The target is a pyridine nucleotide-disulfide oxidoreductase from Klebsiella pneumoniae, possibly just one domain of it. Its site is a set of strands and neighbouring loops bearing both nonpolar and charged side chains. The binder is an antibody Fv. All structures are computed, and so is every judgement of whether a change strengthens, weakens or preserves binding.

Target sequence: MVRSIRCNIQILGIPQAGSRTIVRDEPQGAIYFSLNADGRLTQLVAFNNARIVKLAKRWMAAGRDLSNVPLADPTFSLMSLR

Starting binder: VH: EVHLQQSGPELVKPGASVKMSCKTSGYTYTIDYLHWMKQSHGKSLEWIGGILPVVGLTTYNQKFKVRATLTVGRSSSTAYMDLRSLTSEDSAVYYCVRPSSSNRYGLSVWGAGTTVTVSS VL: DIVLTQSPGSLTVSLGQRATISCRASESLAVGSYNDLHWYQQKPGQSPKLLIYRASNLQFGIPARFNGSGSGTDFALTINPVEADDVATYFCQQSLLLQVTFGGGTKLEIK

Computed backbone of the complex, before any changes:
């Protein structure tokens, strides 16, 4: 028998060639950030994390360069960013 | 109790393509990547790439990027790897691998492997 | 790519002794409070088996005589005491930035 696990999955953006993906493991679920060569977020896949989706929408709208943000480090507060 | 069932052995000629499968039982999707690994006889493991099955997001080892394609059939809970332009150096065992639902940080669930033999 | 260099390539120990296998990374594997370094055991004809994840955490079902240590670029797997069932090849692995590499392996034998 195949068993499904229910989780909240939210997706922003679409896959783009040449993007690199960074994973951030949080207790409630992973967040996958895909960045282009300019460090801009091209896609987000978030599991059980509505707060990051709101933040990521702002980053995408502003064209924010995330190259030097330690996205993978779960001890770094993403909420400290604007 | 997730299990990965891989397709049977392949014997192919140089220049051919092979498409192998990896069926997940126990869960229909996960928040973690499913990875593909190559192991030549007596050698270490080489990562080919991974796919996030729920959305089809792929990440590849640059070495294999031109020749490998990872896909999923969500209705069948099956991941696929298509490897093209095979040479004798591609003769190896190919594993699909993922974390378990109880430990997302290590690669604890391994398929039994698909043996590919490339012979002239 | 992050290169993982294991030493020694092979190791022969007596039953009941300590075996130590080293893994050195070309770049730091630290991510905040954890290190992205994992250890596997592989016996001939079998798939690899996870032993240690994130440098020092013992996988469920693995005997406590397996111990992982280290941080940054220098890591070790210690088996103490070595038992007959431990004859195998051992690999370290990292997956920073979703780019996965393995060490070259260390073959453990018992004399």
């Amino acid at each position: 028998m195949v068993r499904s696990i229910r989780c909240n999955i939210q997706i922003l953006g679409i896959p783009q060639a040449g993007s690199r993906t960074i994973v951030r493991d949080e207790p409630q679920g992973a967040i996958y950030f895909s960045l282009n060569a300019d460090g801009r977020l091209t896609q987000l896949v978030a599991f059980n994390n509505a707060r990051i989706v709101k933040l990521a929408k702002r980053w995408m709208a502003a064209g924010r360069d995330l190259s030097n943000v330690p996205l993978a480090d779960p001890t770094f507060s993403l909420m400290s960013l604007r | 109790e997730v299990h990965l069932q891989q397709s049977g052995p392949e014997l192919v000629k140089p220049g051919a393509s092979v498409k192998m499968s990896c069926k997940t039982s126990g869960y229909t999707y996960t928040i973690d990547y499913l990875h593909w690994m190559k192991q030549s006889h007596g050698k270490s493991l080489e990562w080919i790439g991974g796919i996030l099955p729920v959305v089809g997001l792929t990440t590849y080892n640059q070495k294999f990027k031109v020749r490998a394609t990872l896909t999923v059939g969500r209705s069948s809970s099956t991941a696929y790897m298509d490897l093209r332009s095979l040479t004798s150096e591609d003769s190896a065992v190919y594993y699909c691998v993922r974390p378990s639902s109880s430990n997302r940080y290590g690669l604890s669930v391994w398929g039994a492997g698909t043996t590919v033999t490339v012979s002239s | 790519d992050i290169v993982l260099t294991q030493s020694p390539g092979s190791l022969t120990v007596s039953l009941g002794q300590r075996a130590t296998i080293s893994c050195r990374a070309s770049e730091s594997l630290a991510v905040g409070s954890y290190n992205d370094l994992h250890w596997y055991q592989q016996k001939p004809g079998q798939s690899p088996k996870l032993l240690i994840y994130r440098a020092s955490n013992l996988q469920f079902g693995i005997p406590a005589r397996f111990n992982g240590s280290g941080s940054g670029t220098d890591f070790a797997l210690t088996i103490n005491p070595v038992e007959a069932d431990d004859v195998a090849t051992y690999f370290c692995q990292q997956s920073l930035l979703l780019q996965v590499t393995f060490g070259g392996g260390t073959k453990l034998e018992i004399k």

Numbering is sequential along each chain, following no antibody scheme. Binder residues carry HC (heavy chain) or LC (light chain), and unmarked residues belong to the target. Each mutant is built on and compared with the reference, the best design so far, which is initially the starting binder.

LC p.Tyr34Lys alters a CDR-L1 ring that rests against Pro74. In the event of this change, affinity for the target will probably decrease. The mutant has no reliable placement, so its contacts are unknown. Aromatic rings pair well with proline, and a flexible, charged lysine is likely a poor substitute.

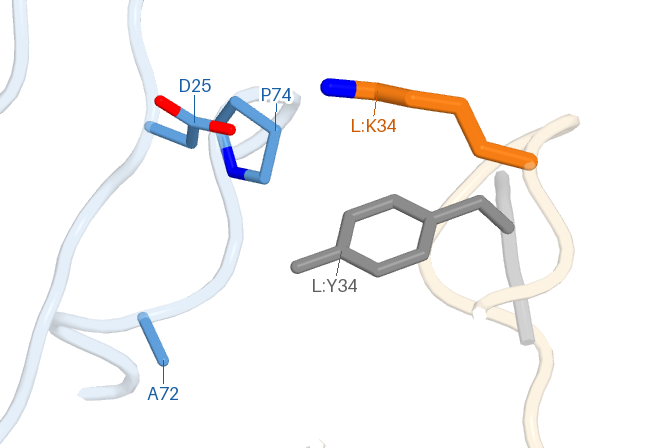
LC p.Tyr34Lys near Asp25, Ala72 and Pro74, with the old side chain gray, the new one orange and target residues blue. Dashes in these pictures mark polar contacts in a single prediction; the text follows the consensus of the predictions, so the two can differ.

HC p.Tyr33His + LC p.Leu98Thr replaces a CDR-H1 tyrosine touching Tyr32 and a CDR-L3 leucine touching Thr21, Val23 and Tyr32. The predicted verdict is greatly reduced binding. No dependable pose emerges. Both new residues are smaller and more polar, which may leave Tyr32 poorly covered, but their effects cannot be separated.

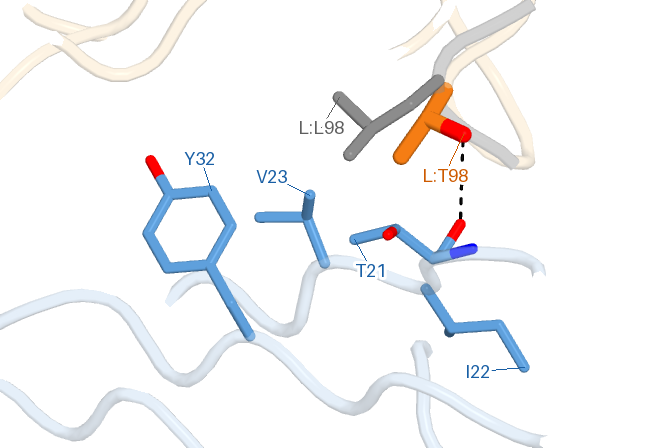
LC p.Leu98Thr with Thr21, Ile22, Val23 and Tyr32.

LC p.Val31Arg changes a CDR-L1 valine lying against Ala72 and Asp73. With the binder modified this way, its predicted affinity falls sharply. The complex cannot be modelled with confidence. Although Asp73 offers an opposite charge, arginine may simply be too long for a spot that valine fills at close range.

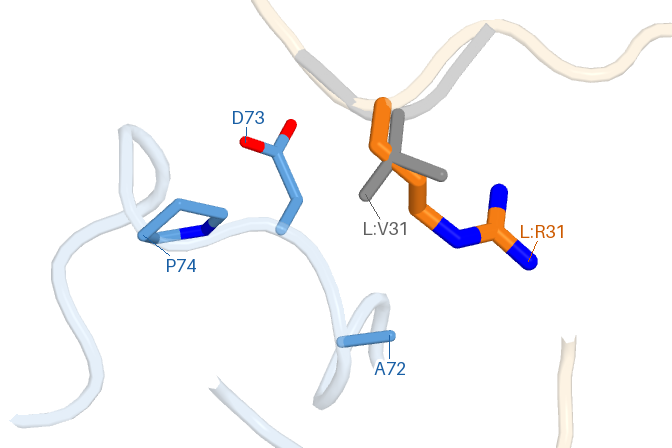
LC p.Val31Arg beside Ala72, Asp73 and Pro74.

LC p.Arg54Asn removes a CDR-L2 arginine that forms a salt bridge with Asp25. Given this change, affinity will probably drop steeply. The binding geometry becomes uncertain. Asparagine has neither the charge nor the reach of arginine, so loss of the bridge is the likely cause.

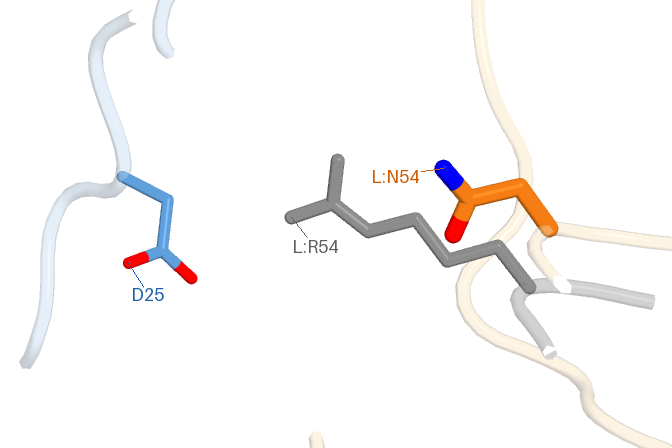
LC p.Arg54Asn and the target's Asp25.

HC p.Leu52Trp enlarges a CDR-H2 residue nestled among Tyr32, Val45 and Phe47. The computed verdict is much weaker binding. The mutant finds no convincing fit. Tryptophan suits the patch's nonpolar character, but its rigid double ring probably needs more room than these strands allow.

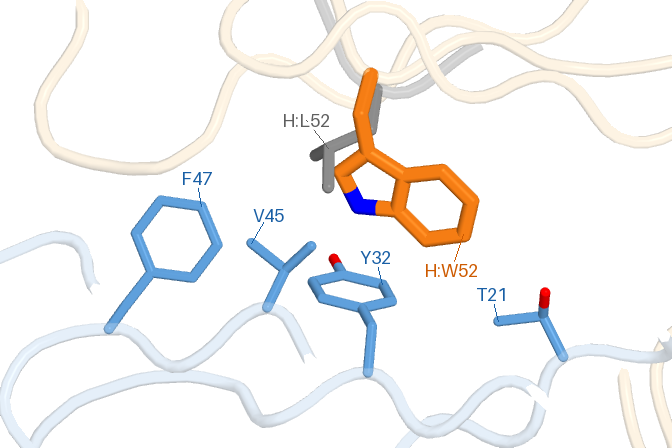
HC p.Leu52Trp, laid onto the earlier design's pose, with Thr21, Tyr32, Val45 and Phe47.

HC p.Arg104Val replaces a CDR-H3 arginine that bridges to Asp25, hydrogen-bonds to the Glu26 backbone and touches Gly29. The binder's modelled affinity falls. Its position on the target is unresolved. Valine can make neither polar interaction, which suggests again that the Asp25 region favors a long, positive partner.

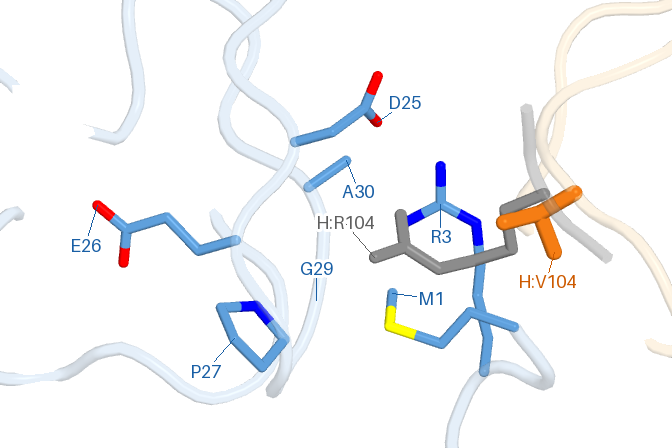
HC p.Arg104Val with nearby target residues, including Asp25, Glu26 and Gly29.

HC p.Ile31Asn + HC p.Ser101Glu changes a CDR-H1 isoleucine touching Phe47 and a CDR-H3 serine with no persistent contact. In this event, affinity will probably stay put, and the reference is kept. HC Asn31 still meets Phe47 and its backbone hydrogen-bonds to Tyr32, while HC Glu101 finds no lasting partner. The backbone bonds from HC Gly26 and HC Thr28 to Arg3 disappear, as does the contact of HC Tyr27 with Ile5. Gains and losses may cancel.

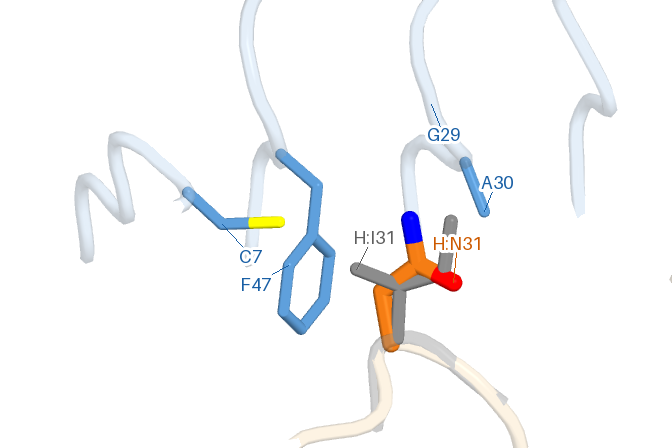
HC p.Ile31Asn with Cys7, Gly29, Ala30 and Phe47.

LC p.Leu98Glu puts a charge on the residue covering Thr21, Val23 and Tyr32. The predicted verdict is severely reduced binding. No trustworthy pose is obtained. Pressing a carboxylate against this largely nonpolar surface would strip it of water with little in return, a plausible reason for the loss.

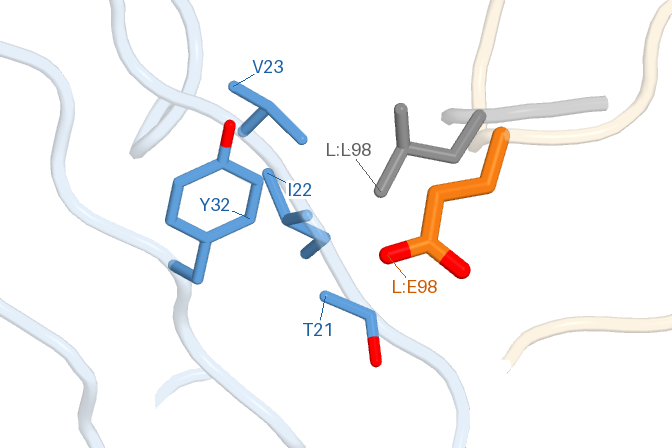
LC p.Leu98Glu facing Thr21, Ile22, Val23 and Tyr32.

HC p.Tyr27Glu + HC p.Tyr29Leu replaces two CDR-H1 tyrosines, the first lying against Ile5 and the second only grazing it. The binder's predicted affinity holds steady, so the reference stays. HC Glu27 brushes Arg3, and HC Leu29 keeps a faint contact with Ile5. Aromatic contact with the target's N-terminal stretch appears to contribute little.

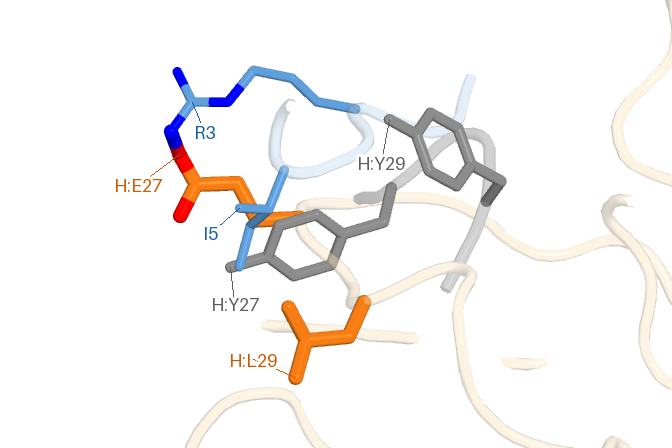
HC p.Tyr27Glu + HC p.Tyr29Leu near Arg3 and Ile5, with the old binder laid onto the new pose.

HC p.Ile31Leu + HC p.Val55Ile alters the isoleucine against Phe47 and a CDR-H2 valine against Ile11. With these changes, affinity will probably decrease greatly. The mutant cannot be placed reliably. Both substitutions remain hydrophobic, so altered branching or added bulk may be responsible, though the pair does not show which matters.

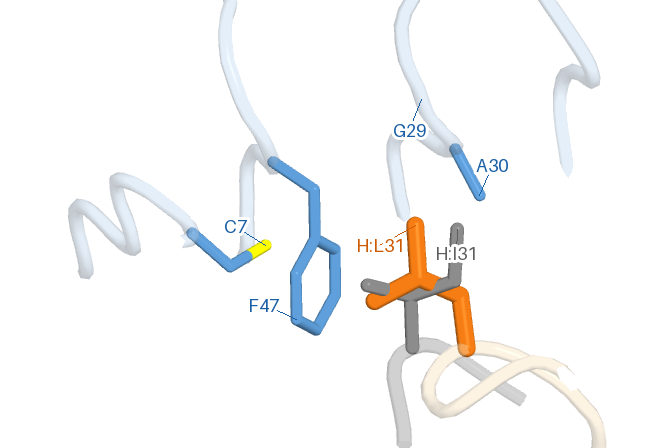
HC p.Ile31Leu with Cys7, Gly29, Ala30 and Phe47.

HC p.Leu34Met changes a CDR-H1 residue with no regular target contact. The computed verdict is improved binding, and this mutant becomes the reference. HC Met34 makes no lasting contact either, and the backbone bonds to Arg3 and the contact of HC Tyr27 with Ile5 are lost. The contacts do not explain the gain. Methionine may act indirectly, by adjusting how the loop sits on the antibody core.

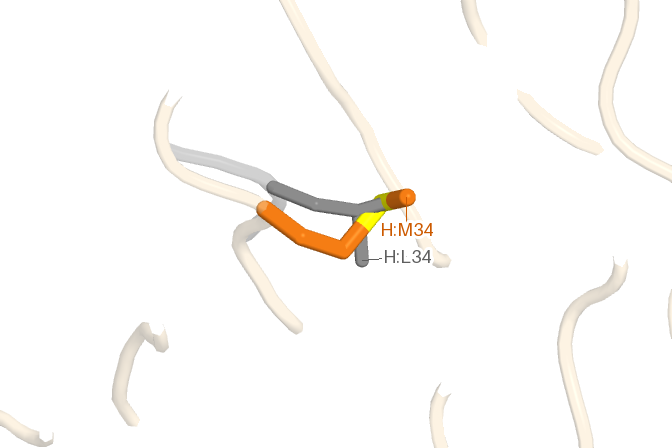
HC p.Leu34Met, with no target residue close enough to be drawn.

HC p.Ser101Glu + LC p.Leu97Ile replaces a serine that now grazes Val2 and a CDR-L3 leucine in light contact with Thr21 and Ile22. The binder's predicted affinity rises greatly, and both changes join HC Met34 in the new reference. The pose shifts. LC Ile97 settles against Arg20 and Thr21, while HC Glu101 has no stable contact. LC Glu27 gains a salt bridge with Arg20, and the HC Ile31 backbone gains a hydrogen bond to Tyr32. HC Val55 moves from Ile11 to Ile9, and HC Leu52 leaves Tyr32 and Val45. Better seating along the Arg20 strand may explain the gain, but neither change is tested alone.

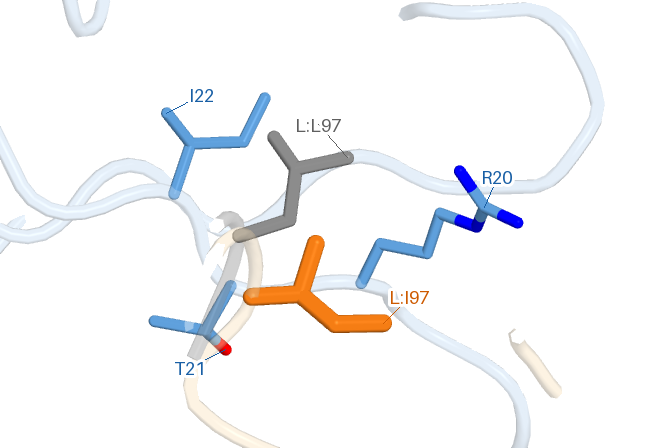
LC p.Leu97Ile with Arg20, Thr21 and Ile22.

LC p.Leu98Met changes a leucine that now rests on Thr21 and shares a backbone hydrogen bond with it. In the event of this change, affinity will probably decrease. LC Met98 keeps both interactions and reaches Tyr32. HC Ile31 gains Cys7, HC Asp32 bonds to Tyr32 and HC Tyr105 meets Asp25. However, HC Ile31 loses its bond to Tyr32, HC Val54 leaves Phe47 and HC Val55 leaves Ile9. Taken with the earlier mutants, this suggests that leucine's shape matters here as well as its hydrophobicity.

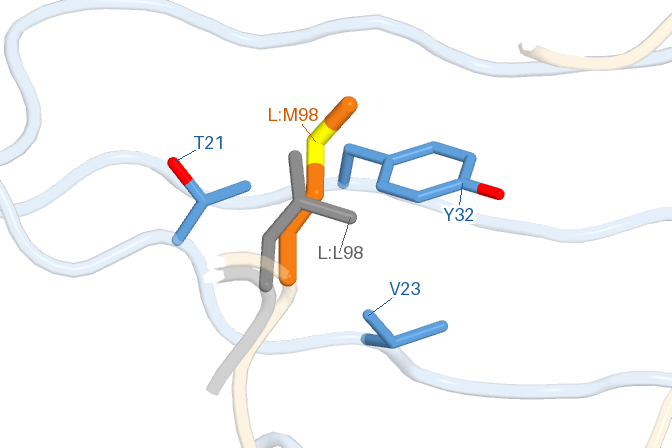
LC p.Leu98Met with Thr21, Val23 and Tyr32.

HC p.Tyr33Phe + HC p.Val55Ala trims the residues touching Tyr32 and Ile9, respectively. The predicted verdict is reduced binding. HC Phe33 still lies against Tyr32, which LC Leu98 now also reaches, but HC Ala55 only skims Ile9 and Ile11. Thinner hydrophobic contact is a plausible cause, although the missing hydroxyl could also contribute.

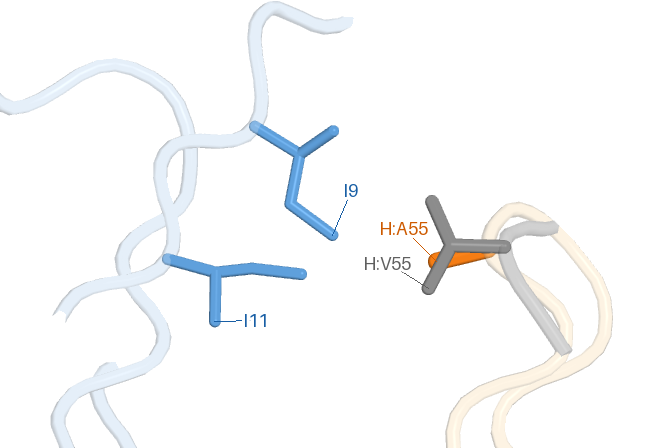
HC p.Val55Ala beside Ile9 and Ile11.

LC p.Leu98Asp + LC p.Gln99Tyr replaces the leucine on Thr21 and a CDR-L3 glutamine that lies along Arg20 and hydrogen-bonds to both the backbone and side chain of Thr21. The binder's modelled affinity falls sharply. No credible arrangement is found. Aspartate probably suffers as glutamate did, and tyrosine is unlikely to reproduce glutamine's bonds, so either change could be responsible.

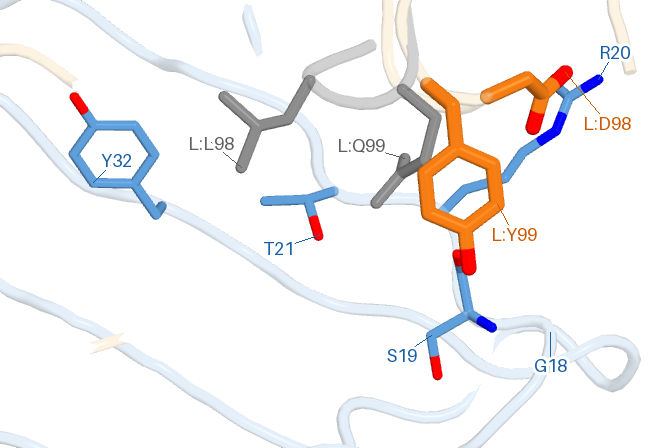
LC p.Leu98Asp + LC p.Gln99Tyr, laid onto the earlier design's pose, with Gly18, Ser19, Arg20, Thr21 and Tyr32.

HC p.Ile31Leu, this time alone, changes the residue that touches Phe47 and bonds to Tyr32 through its backbone. With this change, affinity will probably decline. HC Leu31 retains Phe47 but loses the hydrogen bond. Asparagine made that bond in an earlier pair that was tolerated, so backbone placement may matter more here than hydrophobicity.

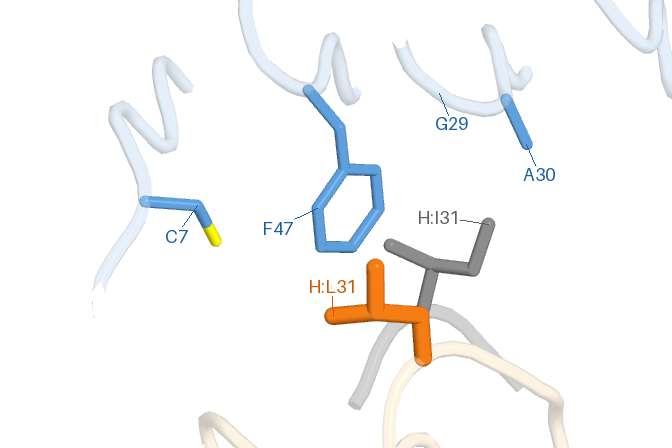
HC p.Ile31Leu alone, with Cys7, Gly29, Ala30 and Phe47.

HC p.Val54Pro alters a CDR-H2 valine spanning Ile9 and Phe47. The computed verdict is weaker binding. HC Pro54 keeps only Ile9. HC Asp32 bonds to Tyr32 in place of HC Ile31, and LC Gln99 loses its contact with Arg20. Proline probably covers the patch less fully and constrains the loop, with effects reaching the other chain.

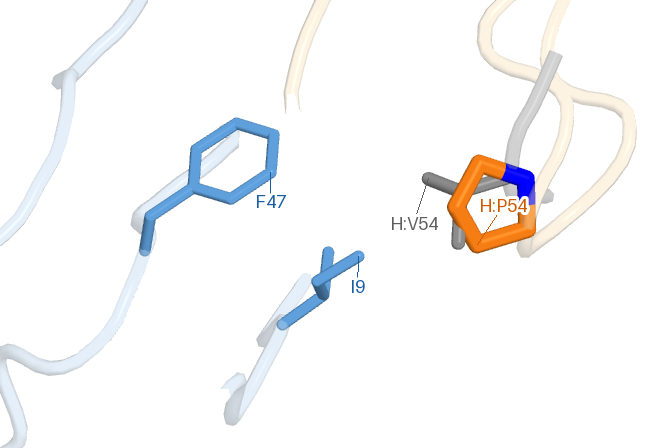
HC p.Val54Pro with Ile9 and Phe47.

The best design overall carries HC p.Leu34Met + HC p.Ser101Glu + LC p.Leu97Ile. It is predicted to bind far better than the starting binder, and its interface is modelled with confidence.

Final binder: VH: EVHLQQSGPELVKPGASVKMSCKTSGYTYTIDYMHWMKQSHGKSLEWIGGILPVVGLTTYNQKFKVRATLTVGRSSSTAYMDLRSLTSEDSAVYYCVRPSESNRYGLSVWGAGTTVTVSS VL: DIVLTQSPGSLTVSLGQRATISCRASESLAVGSYNDLHWYQQKPGQSPKLLIYRASNLQFGIPARFNGSGSGTDFALTINPVEADDVATYFCQQSLILQVTFGGGTKLEIK

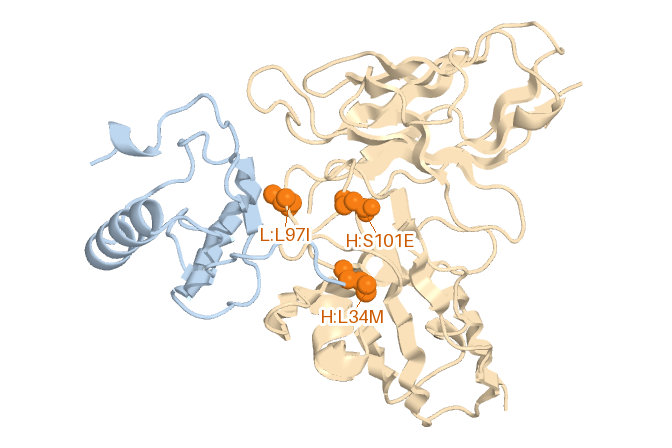
The whole final complex, with the target pale blue, the binder pale orange and side chains that differ from the start as orange spheres.

Against this target, the predictions favor compact, branched hydrophobic residues over Ile9 and Phe47, supplied by HC Ile31, HC Leu52, HC Val54 and HC Val55. Tyr32 takes an aromatic neighbour, HC Tyr33, and a backbone hydrogen bond from HC Ile31, a bond missing in several mutants with weaker predicted binding. Along Arg20 and Thr21, the favored arrangement combines nonpolar LC Ile97 and LC Leu98, hydrogen-bonding LC Gln99 and acidic LC Glu27. Asp25 calls for arginine: HC Arg104 bridges to it in the final model, and LC Arg54 matters at least in the starting pose. The loop from Ala72 to Pro74 suits small, nonpolar LC Val31 and, in the starting pose, the ring of LC Tyr34. Contacts with Arg3 and Ile5 appear dispensable, while methionine is favored at HC position 34 despite making no steady contact.

The predictions disfavor acidic residues at LC position 98, long basic residues facing the Ala72 loop, tryptophan at HC position 52, proline at HC position 54 and removal of either arginine near Asp25. Even conservative swaps at HC position 31 and LC position 98 lower predicted affinity, so these contacts seem to need a close match in shape as well as chemistry.